# Mutations in a minibinder against a Pezizales Roadblock/LAMTOR2 protein

The target was a Roadblock/LAMTOR2 domain-containing protein from Pezizales.

Target sequence: MSTPPTTAATTSSSVPHSARAEPLQSHFTKLAQGPITTHLTDTNAIPILSTHPQPSSPSLSSLSSAFVQAHDTASRMGLGRPLRVTLATASGAAVIQTATVDEGGGGGGGEMLVGTVIAKADRLAEARMVSWGVEEVARRFQKSAAGDGL

Starting binder sequence: QAEIEFNLKPGFSVSLPENDEEAKKALKELFEFFKSRIKEKEGKGEISKEVEEDLKKFVNALLKAWKIFKDYTQ

All structures and binding outcomes were computer predictions, not measurements.

Trial 1. The starting binder, the first template, received A2F, E5M and L55H. A2 had grazed target T86 and L87, E5 had paired with the backbone of target L83 and R84 and formed a salt bridge with R84, and L55 had touched target M77. The predicted interaction suffered greatly. F2 met target L87 and H55 retained M77, but M5 only brushed R84. Lost strand pairing and charge attraction probably contributed, although no mutation was tested alone.

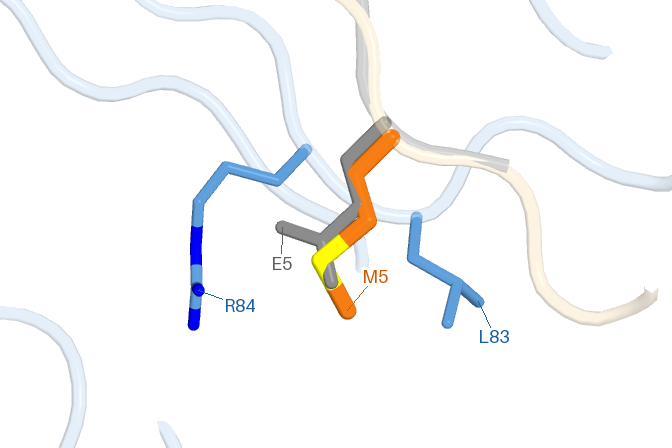
E5M near target L83 and R84, with the old side chain gray, the new one orange and target residues blue. The close-ups each come from a single predicted structure, whose polar contacts are dashed; only those that persist from model to model count as bonds in the text.

Trial 2. E5K reversed the charge facing target R84, E18A shortened a loop residue near target T89 and A90, and Y72W replaced a second-helix tyrosine that hydrogen-bonded to target H52 and touched I118. These made for a worse predicted binder. In a shifted pose, W72 spread across target H52, S59, L60, L63 and I118, and A18 bonded to the target A88 backbone. K5 lay near target R128, where repulsion may have helped unpair the binder's first strand.

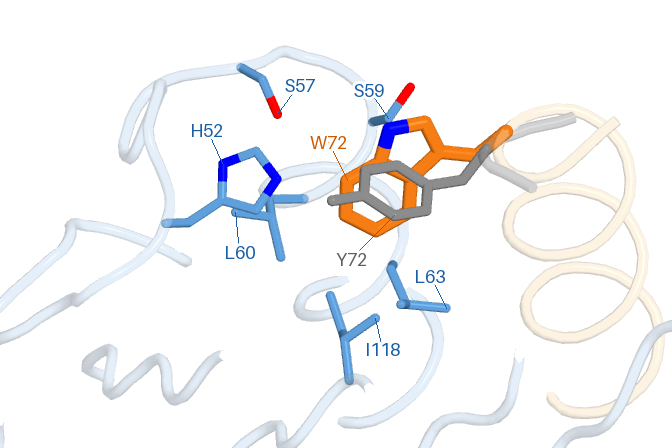
Y72W among target H52, S59, L60, L63 and I118.

Trial 3. The loop mutation E18Q accompanied D54E and I68G in the second helix. D54 had formed a salt bridge with target R76, and I68 had covered target S59, S62 and L63. The modelled variant performed far worse than the template. Q18 reached target T89 and E54 kept the bridge, but G68 merely skimmed target L63. Glycine removes hydrophobic surface and tends to destabilize helices, making it a plausible cause.

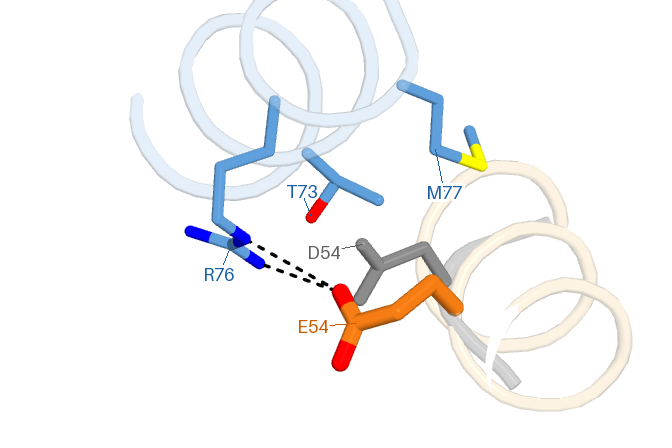
D54E beside target T73, R76 and M77.

Trial 4. I4E, I38L and A61F altered three nonpolar contacts: I4 with target P82 and V85, I38 with target M77 and L79, and A61 with target Q69 and A70. Relative to the template, they produced a roughly equivalent predicted binder and were not kept. E4 made no lasting contact, L38 retained target L79, and F61 kept alanine's partners. The pose shifted, and a new backbone bond from binder V14 to target T86 may have offset lost first-strand bonds.

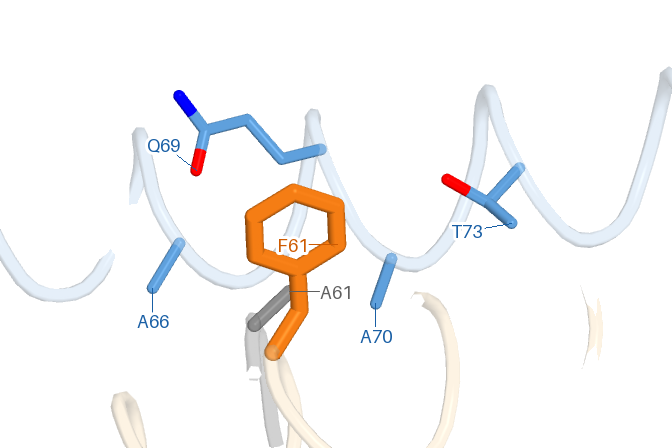
A61F facing target A66, Q69, A70 and T73.

Trial 5. K57Y, F69Y and K70E all lay in the second helix. K57 had touched target T73, F69 had occupied a pocket of target L87, T89, G92, A93, A94 and I118, and K70 had grazed target T89. The mutations left a much weaker predicted binder. Y57 retained target T73, E70 disengaged, and Y69 bonded to the backbone of target G92 and A93 but lost I118. The added hydroxyl may have fitted poorly, though binder E5 also lost its distant salt bridge.

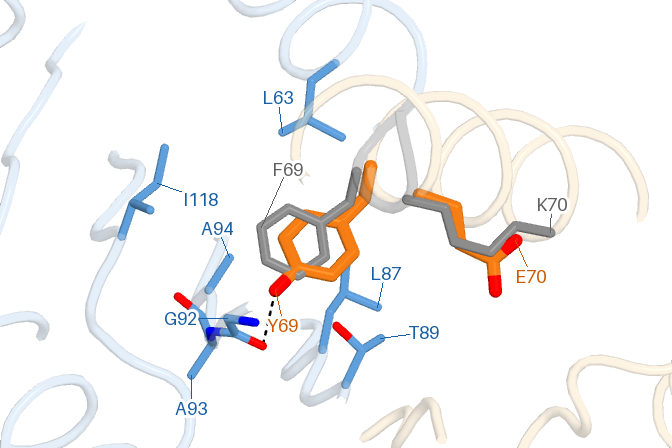
F69Y and K70E with target L87, T89, G92, A93, A94 and I118.

Trial 6. E5S, D54Y and Y72A replaced the polar partners of target R84, R76 and H52, respectively. Together they were predicted to be highly detrimental to binding. The pose moved, and Y54 hydrogen-bonded to target R76, while S5 and A72 made only glancing contacts. Giving up salt bridges along with an aromatic contact probably weakened several parts of the interface at once.

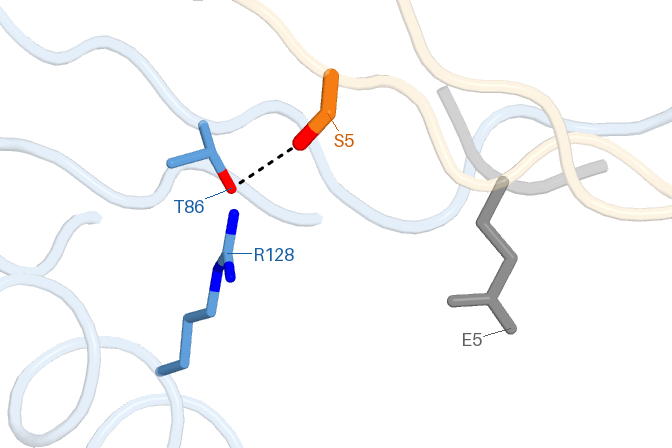
E5S near target T86 and R128, with the old binder laid onto the new pose.

Trial 7. E18V changed the loop near target T89, L62F enlarged a helix residue that had grazed target A70, and F69W enlarged the ring in the target's L87 pocket. The computed interaction deteriorated sharply. V18 brushed target A88, F62 engaged target A70, P82 and V85, and W69 added target L63 and bonds to the L87 and G92 backbone. Binder F6, however, lost target L79 and G80, suggesting that the extra bulk disturbed the fit elsewhere.

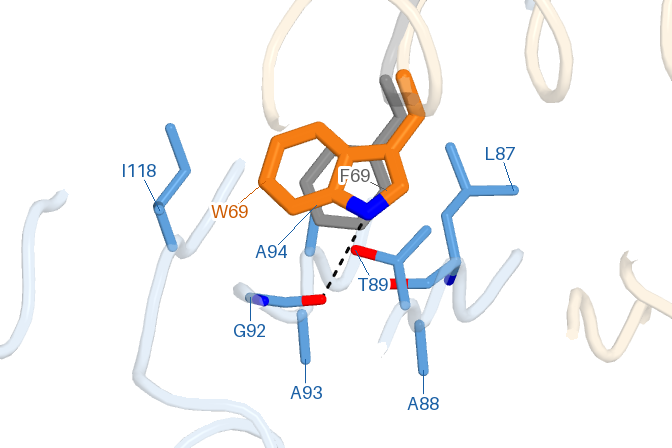
F69W among target L87, T89, G92, A93, A94 and I118.

Trial 8. F69V, K70R and T73F clustered near the binder's C terminus. F69 had filled the target's L87 pocket, K70 had grazed target T89, and binder T73 had rested on target S91. The combination made for a better predicted binder and became the template. V69 kept most pocket contacts, trading target I118 for L63, while R70 lay against target T89 and bonded through its backbone to S91. F73 reached target G92, A119 and K120. A compact pocket residue with a ring farther along may have suited this surface, but the contributions were not separated.

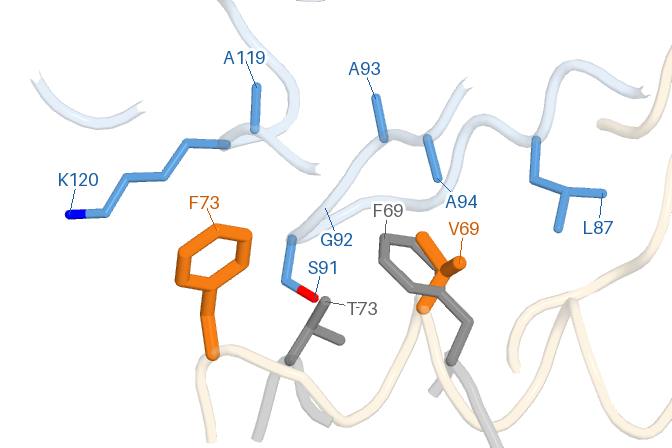
F69V and T73F with target L87, S91, G92, A119 and K120.

Trial 9. K57F, L62V and F73D came next. K57 had touched target Q69 and T73, L62 had grazed target A70, and F73 had covered target G92, A119 and K120. The variant was predicted to perform worse than the template. F57 retained only target Q69, and neither V62 nor D73 held a contact. Replacing the broad ring with a short, charged side chain probably cost useful packing.

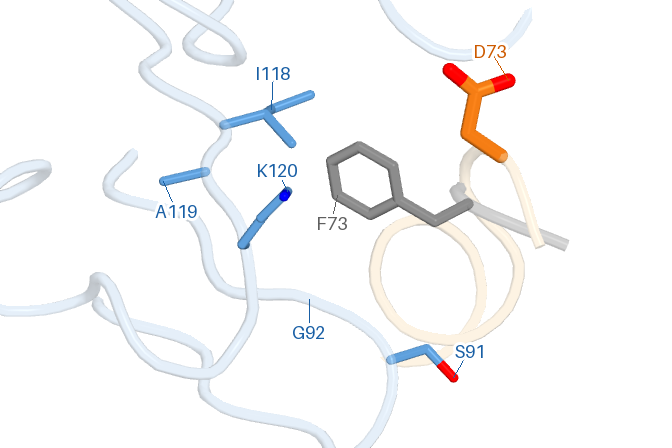
F73D near target S91, G92, I118, A119 and K120.

Trial 10. F6H, D54E and F73E changed a first-strand ring lying along target L79 to P82, the partner of target R76, and the ring beside target A119. They gave a predicted binder about equal to the template, which was retained. H6 and E73 disengaged, while E54 preserved the salt bridge. In a shifted pose, binder F12 met target A74, G80 and R81, possibly compensating, so the result did not show that the rings were dispensable in the original pose.

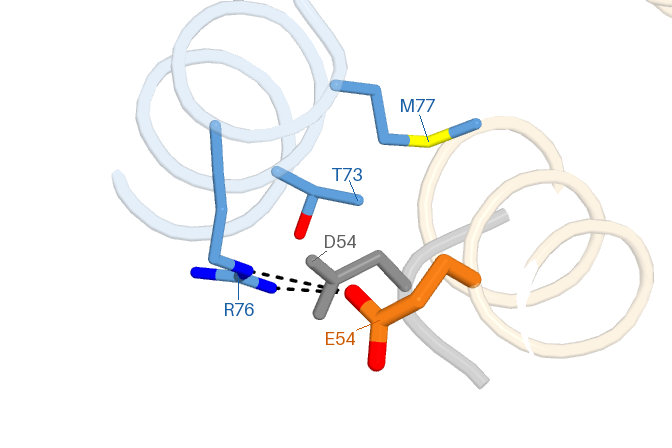
D54E with target T73, R76 and M77.

Trial 11. F34V, V69T and Y72W were combined. F34 had touched target L79 from the first helix, V69 had occupied the target's L87 pocket, and Y72 had contacted target H52, S59 and I118. The mutations left predicted binding about as good as before and were not adopted. V34 still reached target L79, and T69 kept the pocket except for target L63. W72 lost the hydrogen bond to target H52 but added T37 and L60. Threonine's valine-like shape and tryptophan's wider reach may explain the tolerance.

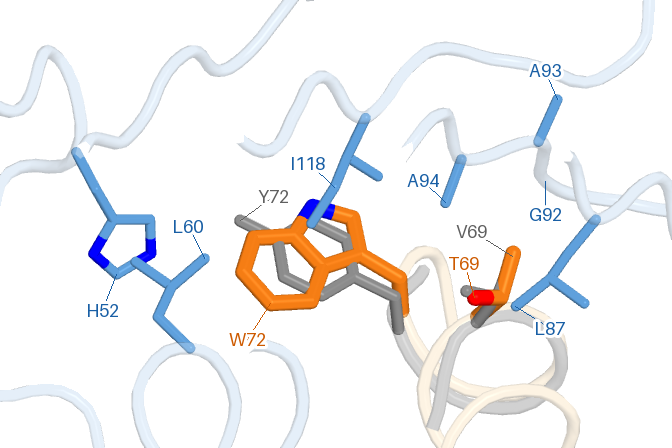
V69T and Y72W with target H52, L60, L87, A94 and I118.

Trial 12. V51I, L55M and A65R altered the second helix, where V51 and L55 had both touched target M77 and A65 had grazed target L63, A66 and L87. The set was predicted to be very harmful to binding. I51 loosened from target M77, M55 retained it, and R65 pressed against target A66. A long, charged arginine probably suited this nonpolar site poorly, although the other mutations may have shared responsibility.

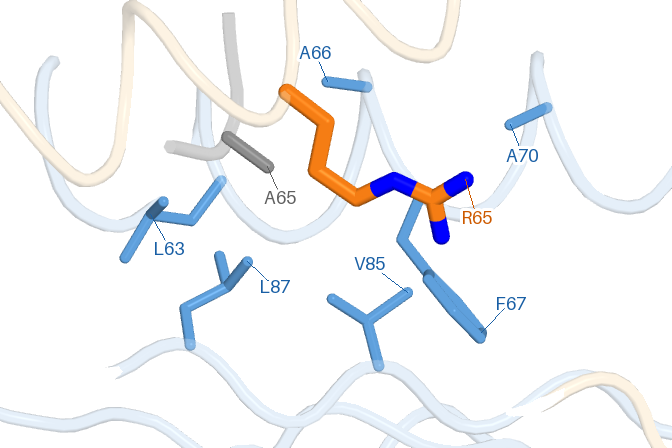
A65R among target L63, A66, F67, A70, V85 and L87.

Trial 13. F34N, A61G and Q74E were introduced. F34 had touched target L79, A61 had rested against target A66, Q69 and A70, and the terminal Q74 had grazed target S91. The modelled interaction suffered heavily. N34 remained on target L79, G61 kept only faint contacts, and E74 had none that persisted. Glycine in the helix and a polar amide against leucine were both plausible costs, given that nonpolar replacements at these positions had been tolerated.

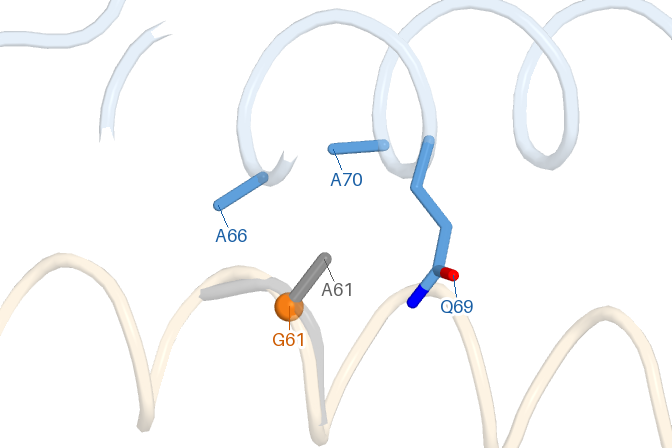
A61G opposite target A66, Q69 and A70.

Trial 14. S13T in the second strand and S15E and G45S in loops changed residues that had no persistent contact with the target. They made for a better predicted binder and were carried into the template. The new residues also stayed clear of the target, so the contacts did not explain the gain.

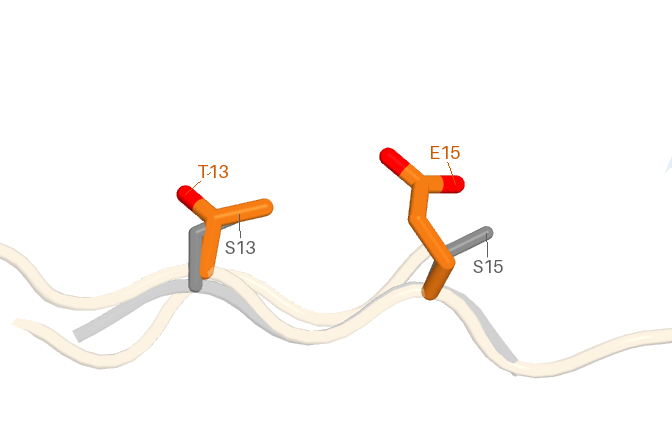
S13T and S15E, with no target residue close enough to be drawn.

Trial 15. N7W, E18L and F58L were tested. N7 had paired with the target R81 backbone, E18 had hydrogen-bonded to the target A90 backbone, and F58 had covered target A70, A74 and M77. In the prediction, the variant fared worse than the template. W7 disengaged, L18 touched target A88 and paired with A90, and L58 exchanged target M77 for T73. Binder Q1 and E3 also lost their backbone bonds, making disrupted strand pairing a likely contributor.

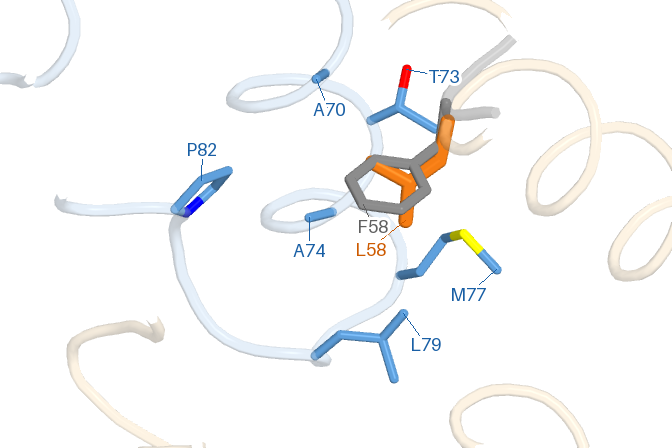
F58L among target A70, T73, A74, M77, L79 and P82.

Trial 16. P10Q and L30Y changed loop and first-helix residues without stable target contacts, while D54N neutralized the partner of target R76. The mutations were predicted to be detrimental to binding. Q10 brushed target R84, Y30 stayed clear, and N54 touched target R76 and M77 without a salt bridge. The pose shifted, with binder F12 replacing E3 as the backbone partner of target T86. Either the lost charge or this rearrangement could have been responsible.

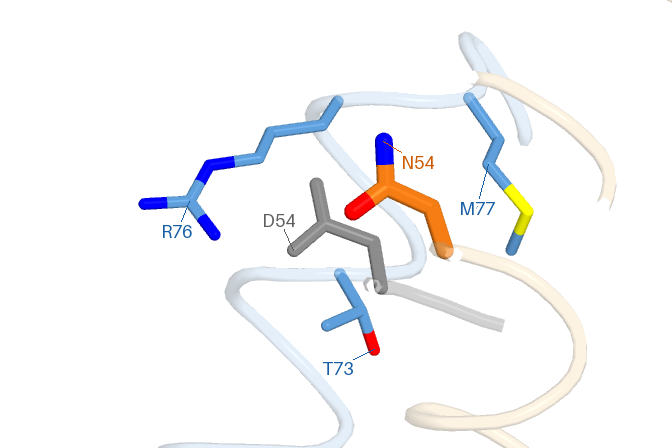
D54N beside target T73, R76 and M77.

The best design overall came from trial 14 and carried S13T, S15E, G45S, F69V, K70R and T73F. It was predicted to bind better than the starting binder, and its interface was modelled with confidence.

Final sequence: QAEIEFNLKPGFTVELPENDEEAKKALKELFEFFKSRIKEKEGKSEISKEVEEDLKKFVNALLKAWKIVRDYFQ

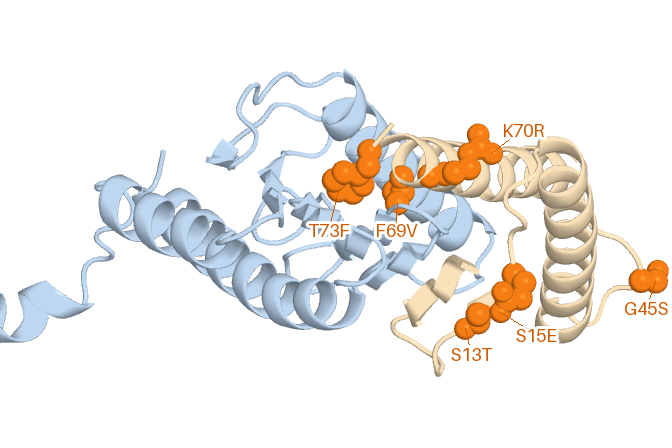
The final complex, with the target pale blue, the binder pale orange and side chains that differ from the start as orange spheres.

Against this target, the predictions favored a strand pairing binder Q1, E3, E5 and N7 with the target backbone between R81 and A88, with the glutamates facing target R128 and R84. They also favored an acid at binder position 54 for target R76, and nonpolar side chains at positions 6, 34, 38, 51, 55 and 58 around target M77 and L79. Near the binder's C terminus, the preferred arrangement was I68 against target L63, a compact branched residue at 69 in the target's L87 pocket, R70 on target T89, and aromatic rings at 72 and 73 beside target H52 and I118 to K120.

The predictions disfavored variants that replaced binder E5 or L55, put glycine at 61 or 68, placed arginine at 65 or asparagine at 34, or enlarged the ring at 69. Because mutations always came in groups, these position-by-position preferences remained inferences.